# Mutating a minibinder against holo-[acyl-carrier-protein] synthase

The starting design is a 91-residue minibinder that lays its second and third helices across the β-strands of a gammaproteobacterial holo-[acyl-carrier-protein] synthase. All structures and outcomes here are predictions, with no experimental measurements behind them.

Target: MVLSIGTDIVDVKRIEKIIERRGERFGKRILSPDEMIEWHEKNSSPAFLAKRFAAKEAISKALGTGIGKHVSFQNIIIGNEANGAPKASLKHGADKEMRKFGASKLLLSISDEREYALAFAVLSK

Starting design: GLIKLFREELEEFEEKVLKKIDAAANEDDLEKLKADVFNEMQELLLKLLQRIGDDEEKMKEIMDIATDAMRKIVKKIAEKERELEEEEEES

The two are predicted to dock like this:
């Protein structure tokens, strides 16, 4: 049973300009240490960062909190399943909020577009 | 089956929105359309996913179709924004 949905869209050019201004500090705010390694392996791609940003924002919206005092970017780790599909692991505040929501599954879809990153997150029982 | 039906609903939504974008007369109309479209897609997607139930594979398939529809819509909005900006500069 679907309990909630969250969505987000990010202009990759906007992310690129933030990276130009703040450098790796912005990336460290959004990405876990392991995701930072991935990001650097992909030549610090603005599109990569934008997709992770959009995915984490969408998940936080599906949790009902947004990114803030209850759920941080670091609480959400994006990876891939064996078939390449995106998957999220929730820790600390995000995990706590998912349990409070009564959800057991989190489904994630992320766009394959270079100009915009879009994500849909679904919480279900 | 159900996936084909839901794909058609998402494609109809996309087509309707693309026509609205083409018909936008100014940036104010387009800005309101942008806000409405995301809310409408979210509502449609939630409705379709609730009818699927617990079939995770089918839910992921429908989510991917909706994401692709929104990708096309967002690209079209960006193109229309540039078109409208050029018109304002000429007047």
């Amino acid at each position: 049973m679907v309990l909630s949905i969250g969505t987000d869209i990010v202009d990759v050019k906007r992310i690129e300009k933030i990276i130009e201004r703040r450098g790796e500090r912005f990336g460290k705010r959004i990405l876990s240490p392991d995701e930072m390694i991935e990001w650097h392996e992909k030549n610090s791609s603005p599109a990569f960062l934008a997709k992770r940003f959009a995915a984490k924002e969408a998940i936080s919206k599906a949790l009902g909190t947004g990114i803030g005092k209850h759920v941080s970017f670091q609480n959400i780790i994006i990876g891939n399943e064996a078939n390449g599909a995106p998957k999220a692991s929730l820790k600390h505040g995000a995990d706590k909020e998912m349990r409070k929501f009564g959800a057991s599954k989190l489904l994630l879809s992320i766009s394959d577009e270079r100009e915009y990153a879009l994500a849909f997150a679904v919480l279900s029982k | 089956g159900l996936i084909k039906l839901f794909r058609e609903e998402l494609e109809e939504f996309e087509e309707k929105v693309l026509k609205k974008i083409d018909a936008a007369a100014n940036e104010d109309d387009l800005e309101k359309l942008k806000a409405d479209v995301f809310n409408e897609m979210q509502e449609l997607l939630l409705k379709l996913l609730q009818r699927i139930g617990d079939d995770e594979e089918k839910m992921k398939e429908i989510m991917d179709i909706a994401t692709d529809a929104m990708r096309k819509i967002v690209k079209k909005i960006a193109e229309k924004e540039r078109e409208l900006e050029e018109e304002e500069e000429e007047s």

The binder's Met41, Leu45, Met63 and Met70 gather around target Phe120. Each round mutates the incumbent, the best design so far. Mutated residues always belong to the binder, and the partners they touch belong to the target.

## Round 1: glutamine in place of Lys60, threonine in place of Met63, lysine in place of Glu81

Problem: On helix 3, Met63 touches Leu107, Leu108, Ser109, Phe120 and Val122, while the other two lack steady partners. What happens?

Solution: The trio is predicted to strengthen binding and is carried forward. Thr63 keeps only Val122 and Lys81 grazes Tyr116, but Gln60 hydrogen-bonds to the Leu108 backbone, perhaps outweighing the lost packing.

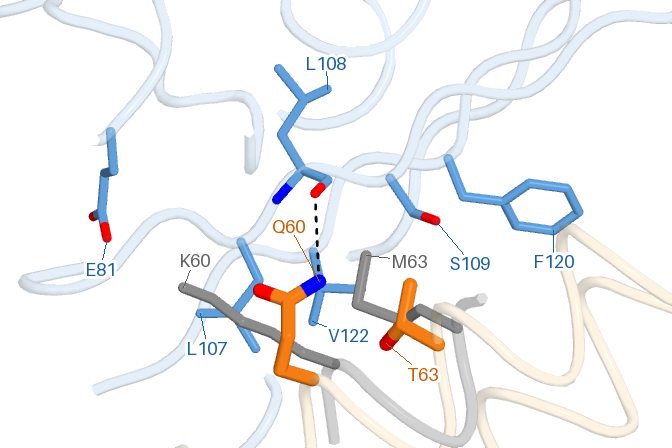
Thr63 and Gln60 near target Leu108 and Val122, with old side chains gray, new ones orange and target residues blue. Throughout, dashed lines are the polar contacts of just the one model drawn; some don't hold up in repeat predictions, and the text doesn't count them.

## Round 2: tyrosine in place of Phe38, serine in place of Arg82

Problem: Phe38, on helix 2, rests against Thr7, Ile9, Leu118 and Phe120. Arg82 salt-bridges Glu115 near the like-charged Arg114. Do hydroxyls suit?

Solution: The pair is far inferior by the score. Tyr38 hydrogen-bonds to Lys61 and the Thr7 backbone but leaves Leu118 and Phe120, and Ser82 forfeits the bridge. Either loss could matter.

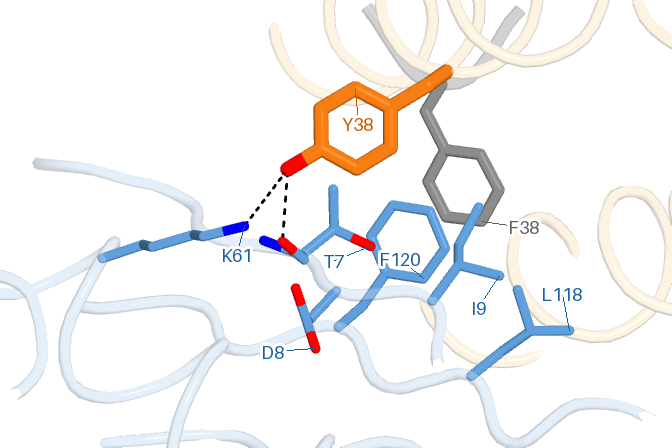
Tyr38 near target Thr7, Ile9 and Lys61.

## Round 3: phenylalanine in place of Leu49, asparagine in place of Val74

Problem: Leu49, on helix 2, meets Val2 and Val122; Val74, on helix 3, meets Ile9 and Tyr116. What follows?

Solution: This is expected to hurt badly. Phe49 adds Ile5 but may crowd its neighbors, while Asn74 loses Tyr116 and puts a polar amide against hydrophobic Ile9.

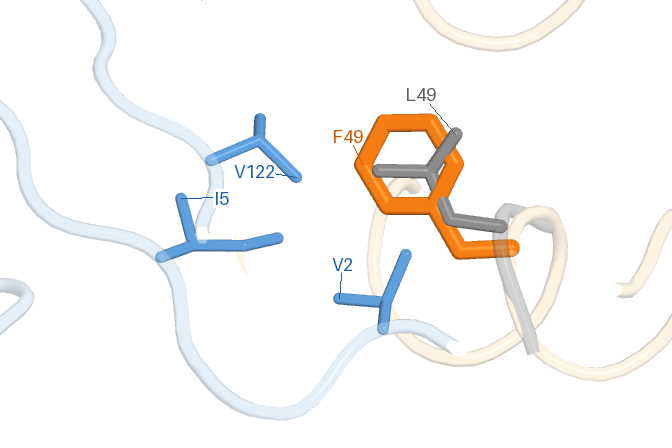
Phe49 near target Val2, Ile5 and Val122.

## Round 4: glutamine in place of Glu56, threonine in place of Gln60, methionine in place of Arg71

Problem: Along helix 3, Glu56 touches Leu107, Gln60 bonds to Leu108, and Arg71 lies against Ser111 and Glu113. Better or worse?

Solution: The set is computed to be strongly unfavorable. Met71 trades Ser111 for Tyr116 and Leu118, while Gln56 and Thr60 only skim the target. Threonine is probably too short for the backbone bond.

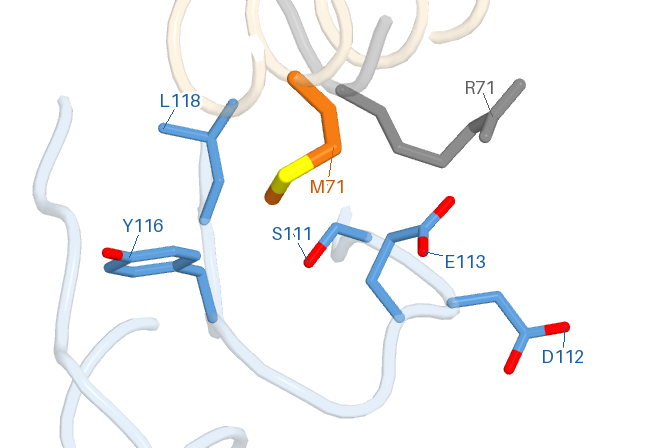
Met71 near target Glu113, Tyr116 and Leu118.

## Round 5: alanine in place of Glu56, isoleucine in place of Met70

Problem: Glu56 leans on Leu107, and Met70 on Phe120. How do shorter side chains fare?

Solution: They are predicted to weaken binding. Ile70 adds Leu118, but binder Phe38 loses it, and Ala56 scarcely reaches Leu107. Packing seems mostly redistributed.

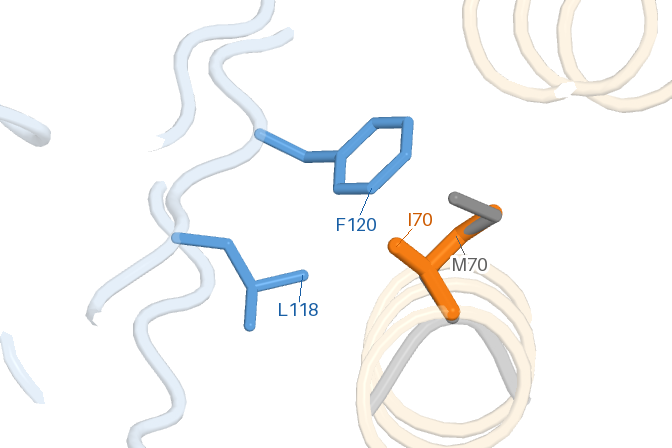
Ile70 beside target Leu118 and Phe120.

## Round 6: tyrosine in place of both Phe38 and Glu56

Problem: Phe38 spans Thr7, Ile9, Leu118 and Phe120, and Glu56 meets Leu107. What do two tyrosines do?

Solution: By the score, the result is inferior. Tyr56 touches Lys105 and bonds to the Lys125 backbone, but Tyr38 retains only Ile9. Its hydroxyl may fit this largely hydrophobic patch poorly.

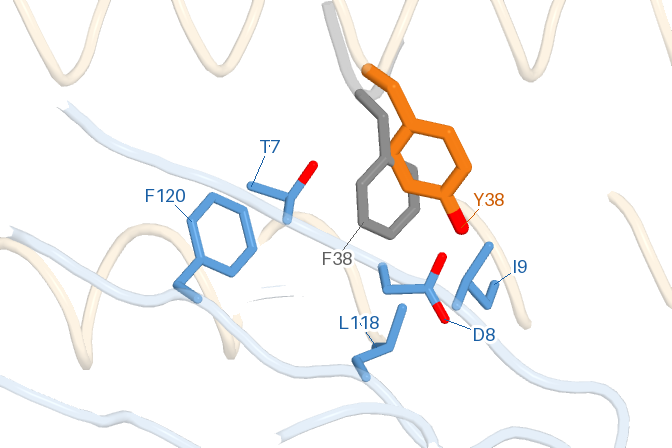
Tyr38 near target Ile9, Leu118 and Phe120.

## Round 7: alanine in place of Leu49, glutamate in place of Gln50, leucine in place of Gln60

Problem: Leu49 and Gln50 share Val2, Leu49 also reaches Val122, and Gln60 bonds to Leu108. What is the effect?

Solution: Predicted binding weakens sharply. Ala49 falls short of Val122, Glu50 disengages, and Leu60 has no side-chain group for hydrogen bonding. All three may contribute.

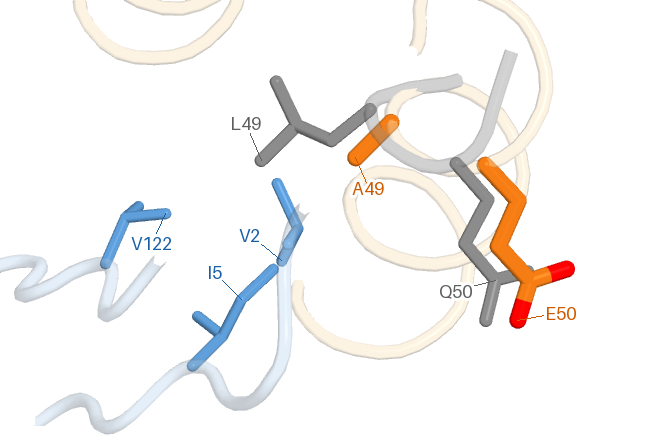
Ala49 and Glu50 with target Val2 and Val122.

## Round 8: glutamate in place of Gln60, leucine in place of Arg71

Problem: Gln60 holds the Leu108 backbone, and Arg71 contacts Ser111 and Glu113. How do the replacements compare?

Solution: They are far inferior by the score. Leu71 keeps only Glu113, and Glu60 rests on Leu107 without the bond, plausibly because glutamate lacks glutamine's hydrogen-bond donor.

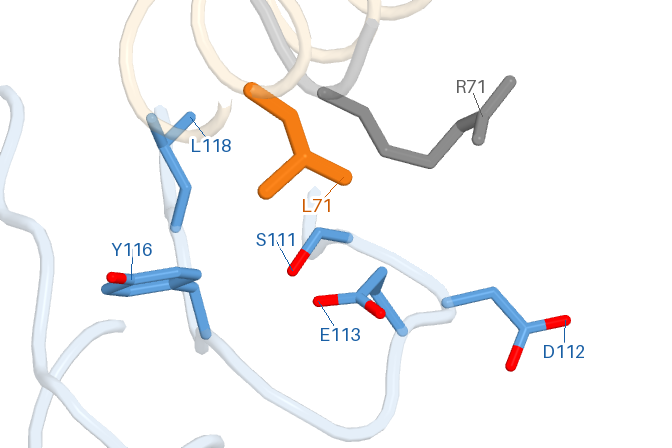
Leu71 near target Ser111 and Glu113.

## Round 9: valine in place of Lys34, glycine in place of Gln60, leucine in place of Val74

Problem: Lys34, on helix 2, shares Ile9 with Val74, which also meets Tyr116. Gln60 bonds to Leu108. Help or harm?

Solution: The mutations are expected to hurt greatly. Leu74 adds Glu113, but Val34 makes only glancing contact and Gly60 drops the bond. Glycine may also destabilize the helix.

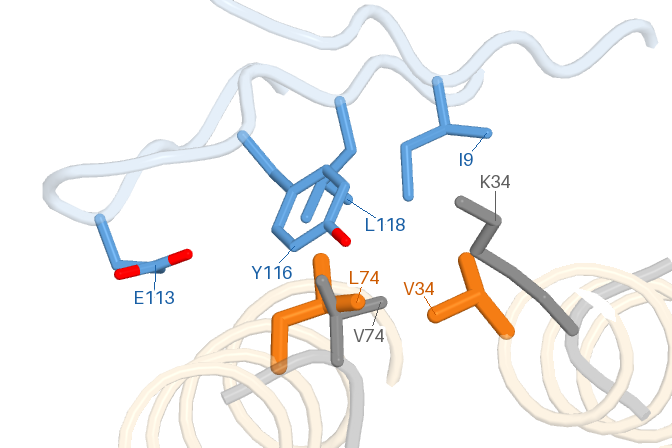
Leu74 and Val34 around target Ile9 and Tyr116.

## Round 10: methionine in place of Gln42, lysine in place of Thr67, isoleucine in place of Val74

Problem: Gln42, on helix 2, hydrogen-bonds to Thr7 and the Ile5 backbone. Thr67, on helix 3, bonds to Ser109, and Val74 touches Ile9 and Tyr116. What results?

Solution: The combination is computed to be unfavorable. Ile74 keeps the same partners, Met42 merely touches Thr7, and Lys67 spreads onto Ile110 and Leu118 without bonding to Ser109. Broader contact may not repay lost polar pairing.

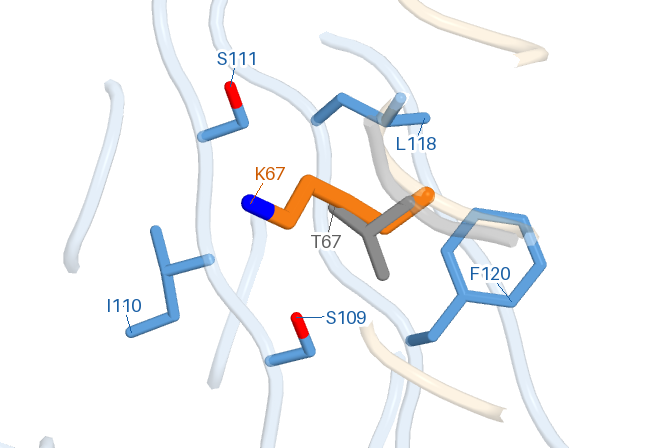
Lys67 over target Ser109, Ser111 and Phe120.

## Round 11: tryptophan in place of Phe38, serine in place of Gln60

Problem: Phe38 covers Thr7, Ile9, Leu118 and Phe120, and Gln60 bonds to Leu108. What if one grows and the other shrinks?

Solution: This is expected to hurt. Trp38 keeps those partners, adds Asp8 and bonds to Thr7, whereas Ser60 just brushes Leu107. The missing Leu108 bond is a plausible cause.

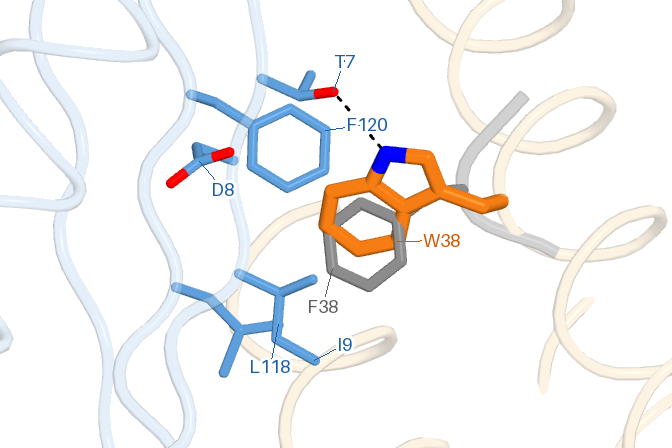
Trp38 near target Thr7, Asp8 and Ile9.

## Round 12: phenylalanine in place of Gln42, threonine in place of Arg71, isoleucine in place of Lys81

Problem: Gln42 bonds to Ile5 and Thr7, Arg71 meets Ser111 and Glu113, and Lys81 grazes Tyr116. Does less polarity pay?

Solution: The variant scores as inferior. Phe42 touches only Ile5, Thr71 only Glu113, and Ile81 nothing steadily. Removing positive charge near acidic Glu113 may be costly.

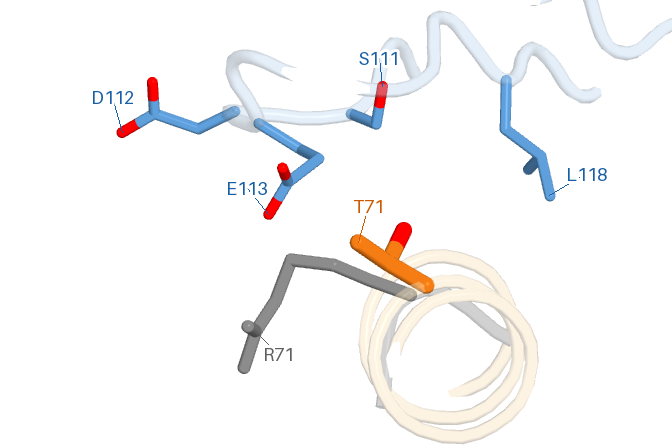
Thr71 near target Ser111 and Glu113.

## Round 13: lysine in place of Leu45, isoleucine in place of Met59

Problem: Leu45, on helix 2, sits on Ile5 and Phe120; Met59, on helix 3, touches Leu107. Which way does this go?

Solution: The pair is computed to be highly unfavorable. Although Ile59 gains Val2 and Val122, Lys45 loses Ile5 and probably buries a charge against Phe120.

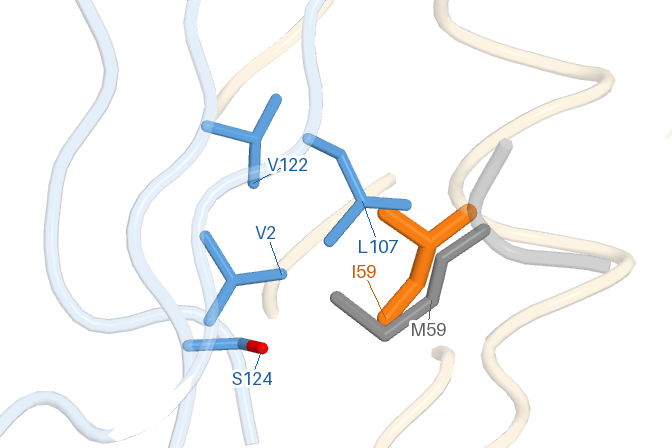
Ile59 among target Val2, Leu107 and Val122.

## Round 14: methionine in place of Phe38, arginine in place of Gln42

Problem: Phe38 contacts Thr7, Ile9, Leu118 and Phe120, and Gln42 bonds to Ile5 and Thr7. What do long, flexible side chains bring?

Solution: Together they are superior by the score and join the incumbent. Met38 keeps all but Leu118, which binder Thr67 and Met70 pick up. Arg42 lies along Ile5 and Thr7 without hydrogen bonds. Flexibility may let the helices settle, though the contacts do not clearly explain the gain.

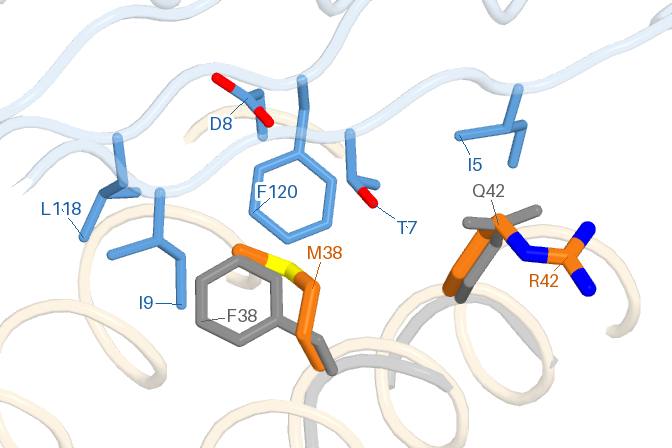
Met38 and Arg42 along target Ile5, Thr7 and Ile9.

## Round 15: glutamine in place of Lys72, aspartate in place of Glu79

Problem: Neither helix 3 residue has a lasting target partner. Does mutating them matter?

Solution: Predicted binding is essentially unchanged, and the incumbent stays. The new residues also make no steady contact, which likely explains it.

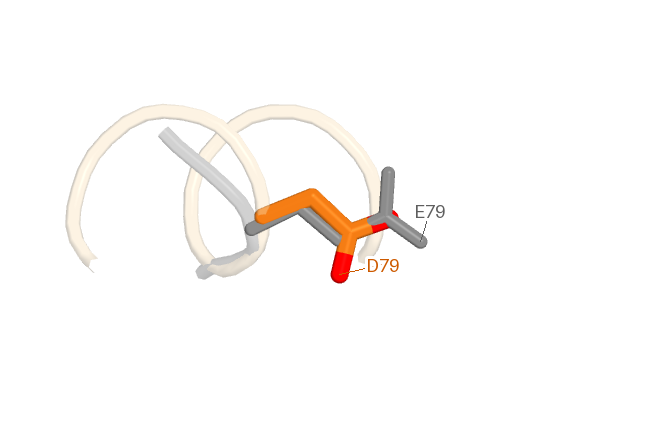
Asp79, with no target residue close enough to draw.

## Round 16: valine in place of Leu49, tyrosine in place of Thr67

Problem: Leu49 bridges Val2 and Val122. Thr67 bonds to Ser109 and touches Ser111, Leu118 and Phe120. How does resizing them fare?

Solution: It is predicted to weaken binding severely. Val49 misses Val122. Tyr67 bonds to the Ile110 and Ser111 backbones but abandons Ser109 and Phe120, suggesting that the ring is too bulky.

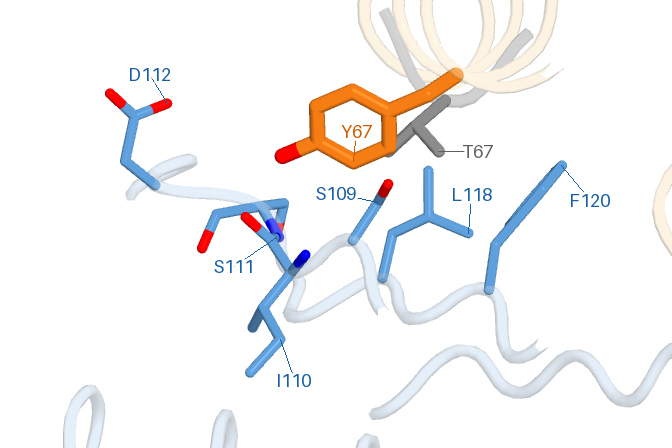
Tyr67 near target Ser109, Ile110 and Ser111.

## Round 17: methionine in place of Lys34, tyrosine in place of Leu46

Problem: On helix 2, Lys34 touches Ile9 and Tyr116, and Leu46 touches Val2 and Ile5. What is the verdict?

Solution: The pair is computed to be about neutral and is not kept. Both retain their partners, so these positions may tolerate varied side chains.

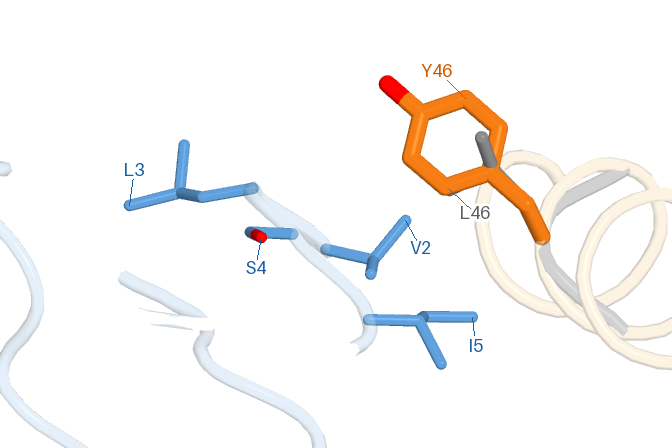
Tyr46 beside target Val2 and Ile5.

## What this target wants

The best design combines the mutations of rounds 1 and 14 and is far superior to the start by the score.

Final design: GLIKLFREELEEFEEKVLKKIDAAANEDDLEKLKADVMNEMRELLLKLLQRIGDDEEKMQEITDIATDAMRKIVKKIAEKKRELEEEEEES

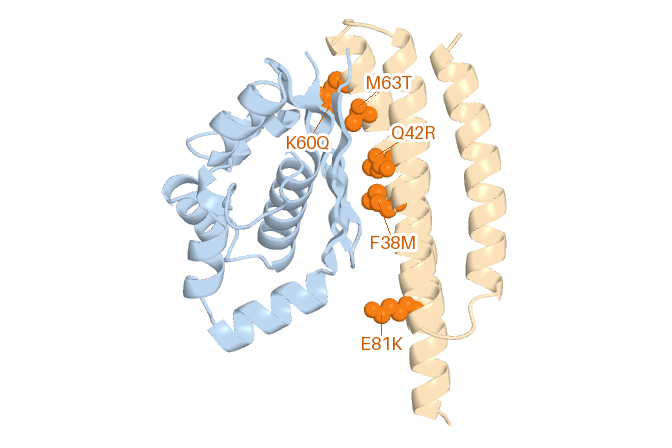
The final complex, with the target pale blue, the binder pale orange and mutated side chains as orange spheres.

Because mutations always come in groups here, single-position preferences are inferences. The predictions favor a hydrophobic binder core: Met38, Met41, Leu45 and Met70 around target Phe120, Leu49 spanning target Val2 and Val122, and Val74 on target Tyr116. Arginine at binder position 42 is favored alongside Met38.

On helix 3, they favor Gln60 reaching the target's Leu108 backbone, compact Thr67 bonding to target Ser109, and long, positive Arg71 beside target Ser111 and its acidic neighbors. They disfavor designs with tyrosine or tryptophan at binder position 38, lysine at 45, a resized side chain at 49, bulk at 67, or replacements for Glu56, Gln60 or Arg71, even when new contacts appear.